# Shaping a nanobody against a Txe/YoeB toxin

Target, a Txe/YoeB family addiction module toxin from Longimicrobium sp.: MSSSGSIMTAAKRRADEPATSPAVPKEDRQAIVFSRFRQDLAWWIGSSPRTALRVMRLVEEIVRDPYFGTGKPEGLKHDKLGSWSRRITDSDRLIYLVQGASVYFLAARWHYERR

Starting nanobody: EVQLVESGGGLVQAGDSLRLSCTASGRTSSIGILAWFRQAPGKEREFVSVIYRSDGSTDYADSVRGRFSISADSAKNTVYLQMNSLKPEDTAVYYCAVTWFPSVSSDVLGLLDFHWGQGTQVTVSS

Computed backbone of the complex, before any changes:
């Protein structure tokens, strides 16, 4: 219940009306997995299977509802659609895009920040 | 099913200009993003510039903003990179890249799965 009243980034972004809750279908969105995400997941499987499992739990949450869930959903917007992040660890992020009935999983070991 | 042919690379001196071209053929009707990347020896491939087919908007890496200009001729499925005020640091193999995805922030553009050209060498001597 982290947050309907708080202005948490992800929960607040969905504050465009509870009336959007009757969104059309309640089906999971399709998951489309890009090359970097597959490489990152394989890296986690080899180095920290527990973290790999967390990545997959986030994937399940995201396909069900890309805007709410664990890992502090946060939009990476500037001028373009649909880029989001979830925290995997303190420093690593899962990056995904939401487009219609699909979610595109781009990375699972992203570090923004240093350059 | 998409083939990309780059041209226009070469050896120039610092301060010169070059214009790169990339023509896409095959299944081009669904291309949504056209971009240039570059890779200097010993470095990772890095983003240079992007043009979005949907609205014609563009973006650039900070290191080339103001010097490079991307444009496209959608009827010819050709993208261009005008490179002005070239510096030795611009020396790299330049790659044309396309993808069907319609739009993403340039911050995560390099995470997309692109179809890549073979690259064209640009060498800038001092």
């Amino acid at each position: 219940m982290s947050s309907s009243g708080s202005i948490m980034t992800a929960a607040k972004r969905r504050a465009d009306e509870p009336a959007t809750s009757p969104a059309v279908p309640k089906e999971d969105r399709q998951a489309i997995v890009f090359s970097r995400f597959r490489q990152d997941l394989a890296w986690w499987i080899g180095s920290s299977p527990r973290t790999a499992l967390r990545v997959m739990r986030l994937v399940e949450e995201i396909v069900r509802d890309p805007y709410f869930g664990t890992g502090k959903p946060e939009g990476l917007k500037h001028d373009k659609l649909g880029s989001w992040s979830r925290r995997i660890t303190d420093s690593d992020r899962l990056i995904y895009l939401v487009q219609g009935a699909s979610v595109y999983f781009l990375a699972a070991r992203w570090h923004y920040e240093r350059r | 099913e998409v083939q990309l042919v780059e041209s226009g690379g070469g050896l120039v001196q610092a301060g010169d200009s070059l214009r790169l071209s990339c023509t896409a053929s095959g299944r081009t009707s669904s291309i949504g993003i056209l971009a240039w990347f570059r890779q200097a020896p010993g470095k990772e491939r890095e983003f240079v510039s992007v043009i979005y087919r949907s609205d014609g908007s563009t973006d650039y890496a900070d290191s080339v903003r103001g010097r490079f200009s991307i444009s496209a001729d959608s009827a010819k499925n050709t993208v261009y990179l005008q490179m002005n005020s070239l510096k030795p640091e611009d020396t790299a193999v330049y790659y044309c890249a396309v993808t069907w995805f319609p739009s993403v922030s340039s911050d995560v553009l390099g995470l997309l799965d692109f179809h890549w050209g073979q690259g064209t060498q640009v060498t800038v001597s001092s």

The site spans target strand residues S83, I95, L97, Q99, Y104, L106 and A107, helix residue R36, and loop residues including F34, L76, K77, K80, G82 and W110. The nanobody meets it through CDR2 and CDR3. Numbering runs sequentially along each chain, without an antibody scheme.

All structures and outcomes here are model predictions, not experimental results. Each trial mutates the parent, the best nanobody so far, and is judged against it.

## Trial 1

Problem: CDR3's S103 grazes target K80 and L81, and V108 grazes target L76, S83, I95 and L106. What do S103N and V108I do?

Solution: Predicted affinity rises, and this becomes the parent. N103 makes only light contacts, while I108 packs against target L76 and I95. Its extra carbon may fill hydrophobic space, though neither mutation is tested alone.

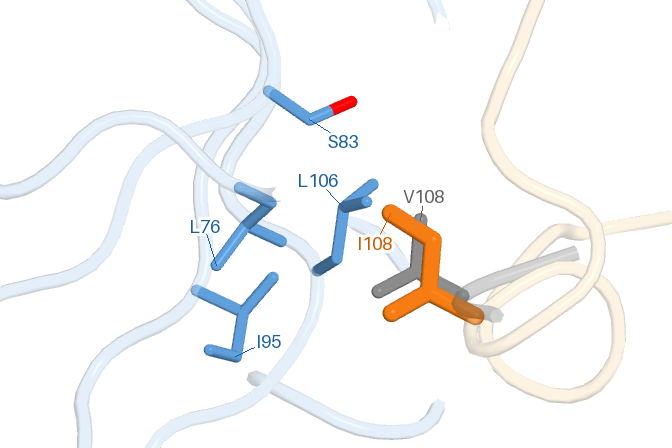
V108I beside target L76, S83, I95 and L106, with the old side chain gray, the new one orange and target residues blue. Only one of the repeated predictions is pictured each time, with dashes for its possible hydrogen bonds; only those that persist from model to model count as bonds in the text.

## Trial 2

Problem: In CDR3, F101 rests on target F34, L97 and Y104, and S105 brushes target K77, H78 and D79. How do F101D and S105Y fare?

Solution: Predicted affinity falls sharply, and no reliable pose emerges. Placing a charge on a hydrophobic patch is probably costly, although the bulky tyrosine could contribute.

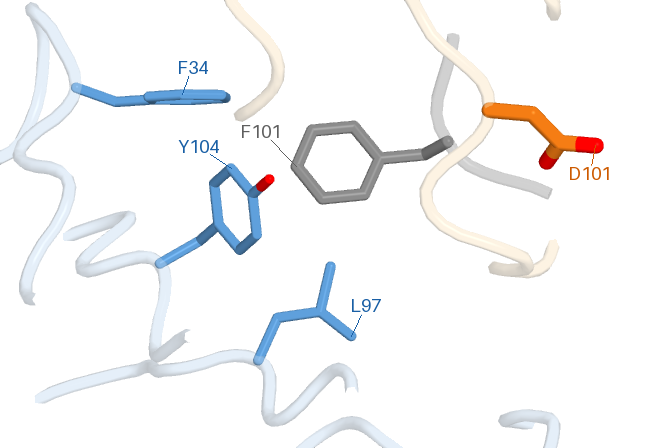
F101D with target F34, L97 and Y104.

## Trial 3

Problem: CDR3's S105 lies lightly against target residues 77–79, while L111 packs against target R36, I95, L106, A107 and W110. What follows from S105Q and L111Y?

Solution: The pair is predicted to be tolerated, with no real gain, so the parent stays. Q105 makes only glancing contacts. Y111 keeps target R36, A107 and W110 but loses I95 and L106, and binder Y52 gains packing on target K80. A ring seems a workable substitute for leucine here.

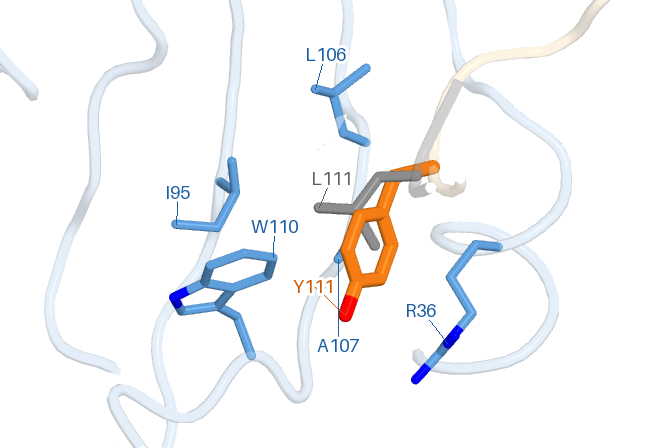
L111Y with target R36, I95, L106, A107 and W110.

## Trial 4

Problem: CDR3's D107 skims target W110, while D113 contacts target F34 and hydrogen-bonds to the backbone and side chain of target S35. What happens with D107Y and D113V?

Solution: The modelled interface deteriorates severely, leaving no dependable pose. Valine's side chain cannot hydrogen-bond, which may matter, but two charges disappear together.

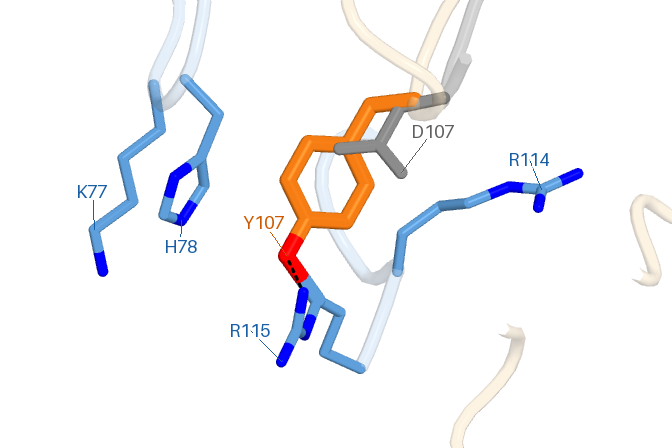
D107Y with target K77, H78, R114 and R115.

## Trial 5

Problem: Binder D113 sits against target F34 and bonds with S35. What does D113I do alone?

Solution: It is predicted to be very damaging, and the complex cannot be placed confidently. This position appears to suit a small polar side chain better than a branched hydrophobic one.

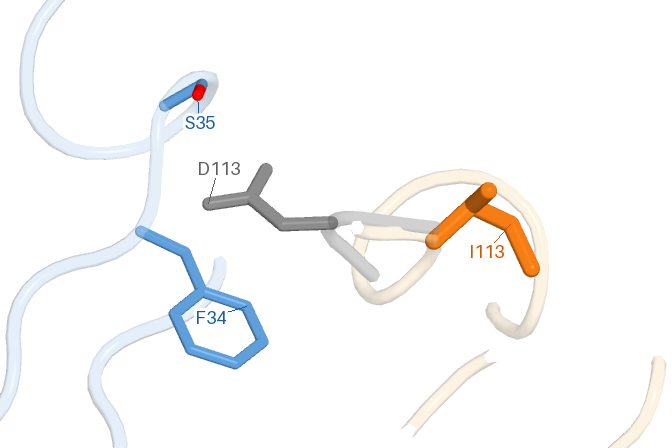
D113I laid onto the parent's pose, near target F34 and S35.

## Trial 6

Problem: In CDR3, F101 covers target F34, L97 and Y104, and L112 meets target F34 and L106. What comes of F101L with L112F?

Solution: The swap greatly underperforms in silico and yields no convincing pose. Both positions remain hydrophobic, so shape probably matters: leucine may underfill one spot, or phenylalanine crowd the other.

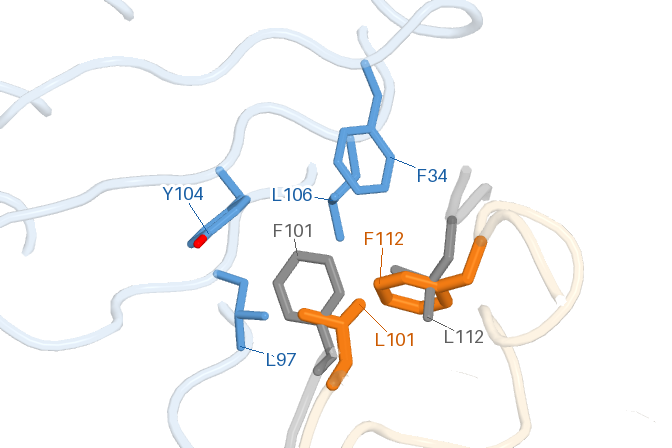
F101L and L112F with target F34, L97, Y104 and L106.

## Trial 7

Problem: CDR3's P102 just reaches target Q99. How does P102E fare?

Solution: The modelled interface improves, giving a new parent. Binder E102 and W100 make backbone hydrogen bonds to target Q99, binder N103 pairs backbones with target G82, and binder Y52 packs on target K80. Removing proline may free the loop to form these bonds. Binder D113 loses its contacts with target F34 and S35, so those are apparently dispensable here.

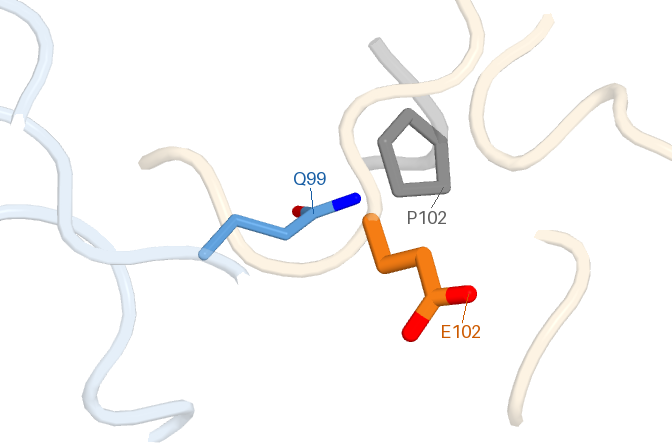
P102E beside target Q99.

## Trial 8

Problem: Binder L111 nestles against target I95, L106, A107 and W110. What is the effect of L111P?

Solution: Predicted affinity decreases steeply, with no trustworthy pose. Proline probably lacks the reach to cover this patch and may also distort CDR3.

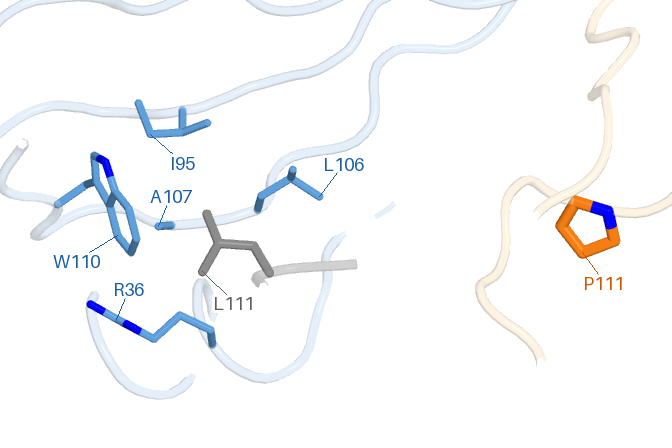
L111P laid onto the parent's pose, near target R36, I95, L106, A107 and W110.

## Trial 9

Problem: CDR2's S54 has no stable target contact, while L111 lies on target I95, L106, A107 and W110. What do S54R and L111S bring?

Solution: Together they are predicted to be highly damaging. R54 finds no steady partner, and S111 only brushes target W110. Lost packing is the likelier cause, consistent with position 111 needing a large side chain.

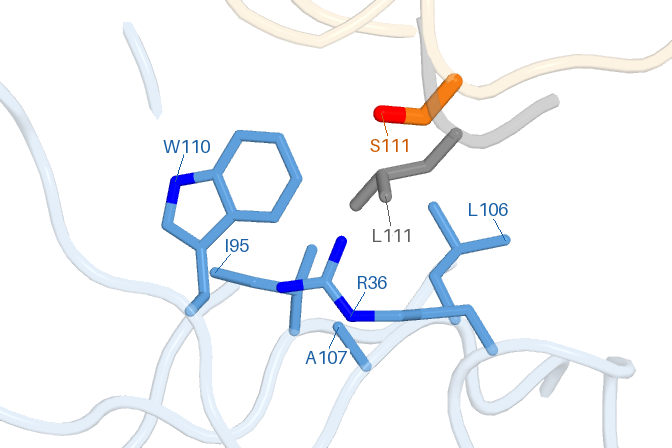
L111S with target R36, I95, L106, A107 and W110.

## Trial 10

Problem: CDR2's R53 makes no lasting target contact. CDR3's W100 packs against target Q99 and Y104, with a backbone hydrogen bond to Q99. How do R53W and W100Q fare?

Solution: The pair outperforms the parent in silico and replaces it. W53 has no steady contact either, and Q100 keeps the backbone bond without the packing. Binder D107 loses a salt bridge to target R115, and binder L111 loses target A107. These contacts do not explain the gain.

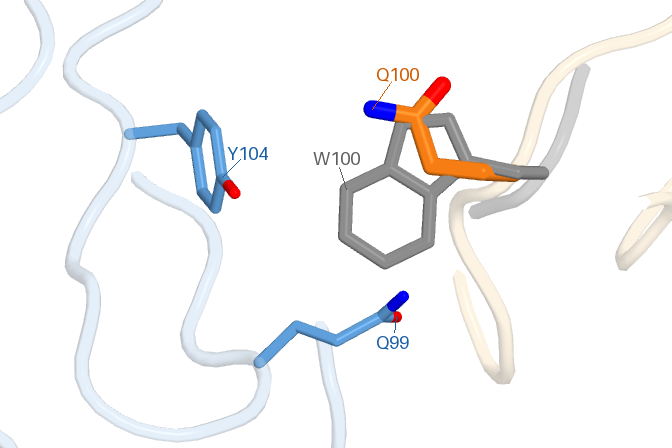
W100Q with target Q99 and Y104.

## Trial 11

Problem: CDR2's S57 hydrogen-bonds to target K80, and CDR3's V104 presses on target L97. What results from S57V and V104M?

Solution: Predicted affinity drops a long way, and no pose is credible. Valine removes a bonding hydroxyl, and methionine may be too long for its space. Either could be responsible.

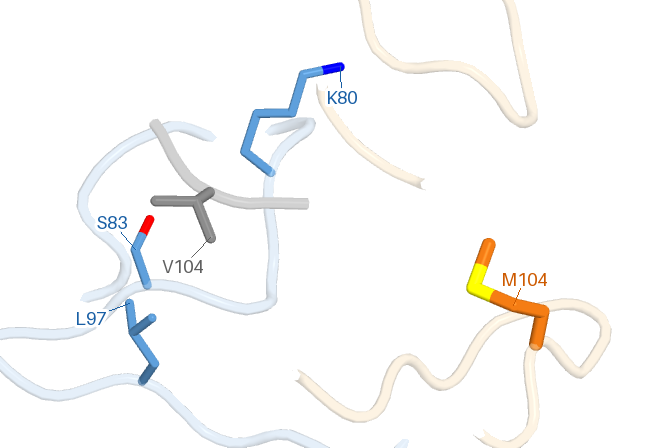
V104M laid onto the parent's pose, near target K80, S83 and L97.

## Trial 12

Problem: Binder Q100 makes a backbone hydrogen bond to target Q99, while N103 leans on target K80 and pairs backbones with G82. What do Q100T and N103S do?

Solution: They underperform badly in silico, without a settled pose. Both new residues could still form backbone bonds, so altered loop shape or lost packing may be the cause.

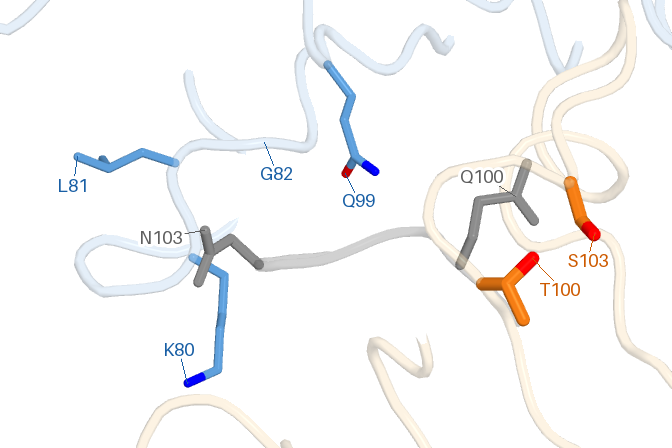
N103S and Q100T laid onto the parent's pose, near target K80, L81, G82 and Q99.

## Trial 13

Problem: Binder S105 now packs against target L76 and makes a backbone hydrogen bond to S83, and D113 again touches target F34. What follows S105E and D113G?

Solution: The modelled interface deteriorates drastically, and its geometry is uncertain. Glutamate may sit poorly beside leucine, or glycine may loosen CDR3.

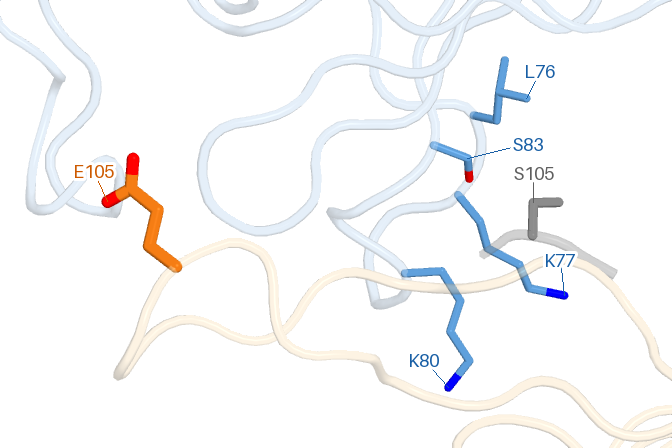
S105E laid onto the parent's pose, near target L76, K77, K80 and S83.

## Trial 14

Problem: CDR2's D59 forms a salt bridge with target K77, and E102 has a backbone hydrogen bond to target Q99. How do D59Q and E102D compare?

Solution: Predicted affinity decreases, so the parent stays. Q59 merely grazes target D79, and D102 target K80. Binder Q100 loses its bond to target Q99, and binder N103 loses target K80 and G82. Binder F101 gains packing on target Q99, and binder S105 and S106 bond to target D79, but these apparently cannot offset the lost bridge and backbone bonds.

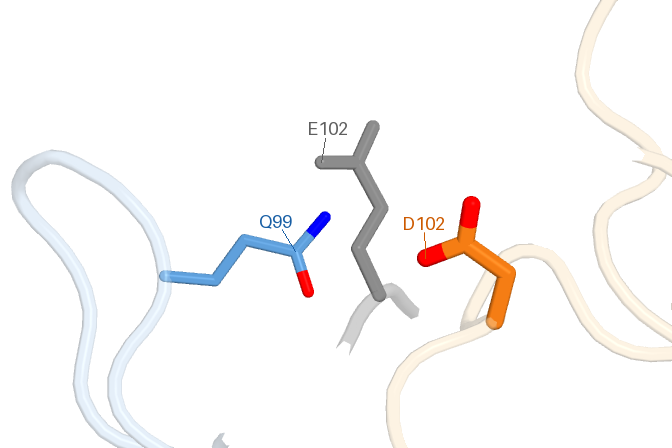
E102D beside target Q99.

## Trial 15

Problem: In CDR2, Y52 packs against target K80 and D55 forms a salt bridge with it. What happens with Y52M and D55S?

Solution: Predicted affinity falls heavily. The pose shifts, and neither new residue holds a contact. Binder S57, E102 and S105 also lose their interactions with target K80, Q99 and L76, respectively. A ring along the lysine's chain and an acid at its tip probably help position the nanobody.

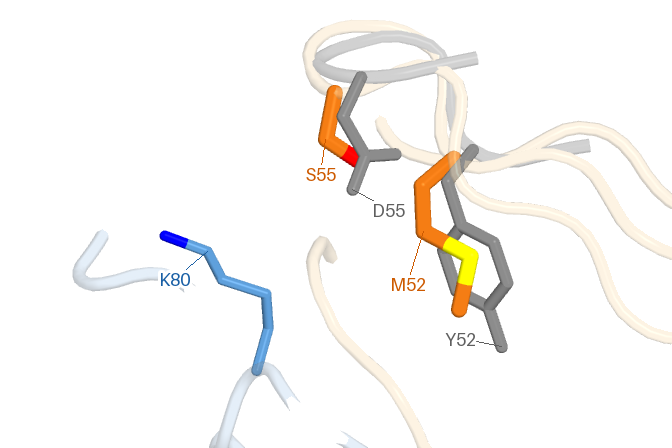
Y52M and D55S around target K80.

## Trial 16

Problem: Binder N103 contacts target K80 and G82, and D113 rests against target F34. What do N103S and D113E produce?

Solution: The combination is predicted to be severely damaging, and no clear pose forms. Glutamate keeps the charge, so length could matter at 113. However, N103S also appears in trial 12 and may account for the loss.

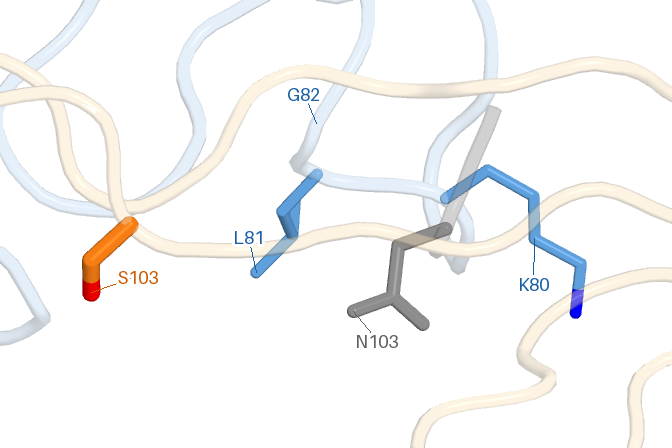
N103S laid onto the parent's pose, near target K80, L81 and G82.

## What the target wants

The best design comes from trial 10 and carries R53W, W100Q, P102E, S103N and V108I: EVQLVESGGGLVQAGDSLRLSCTASGRTSSIGILAWFRQAPGKEREFVSVIYWSDGSTDYADSVRGRFSISADSAKNTVYLQMNSLKPEDTAVYYCAVTQFENVSSDILGLLDFHWGQGTQVTVSS

It far outperforms the start in silico, although its predicted interface is only moderately confident.

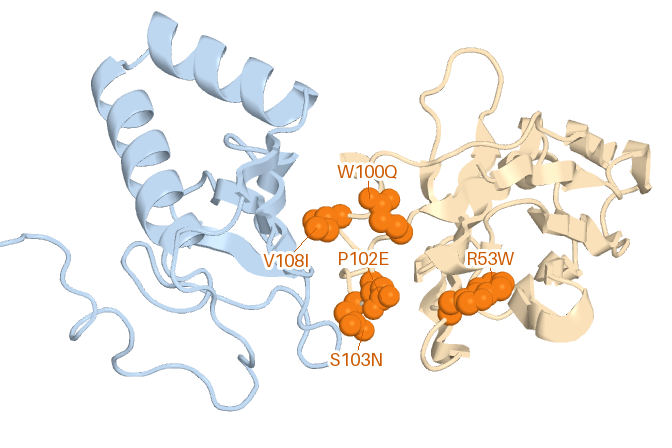
The final complex, with the target pale blue, the binder pale orange and side chains that differ from the start as orange spheres.

The predictions favor a hydrophobic CDR3 face: aromatic F101 on target F34, L97 and Y104, compact V104 on target L97, I108 on target L76 and I95, and L112 on target L106. Binder position 111 suits a large residue, leucine or tyrosine, beside target W110.

They also favor backbone bonds from binder Q100 and E102 to target Q99, from N103 to target G82, and from S105 to target S83. In CDR2, the preferred arrangement surrounds target K80 with a ring (Y52), an acid (D55) and a hydroxyl (S57), while acidic D59 meets target K77.

The modelled results argue against proline at binder positions 102 or 111, shrinking 111, replacing F101 or D113, and stripping the lysines of their partners. Most of these preferences rest on paired mutations; only P102E, L111P and D113I are tested alone.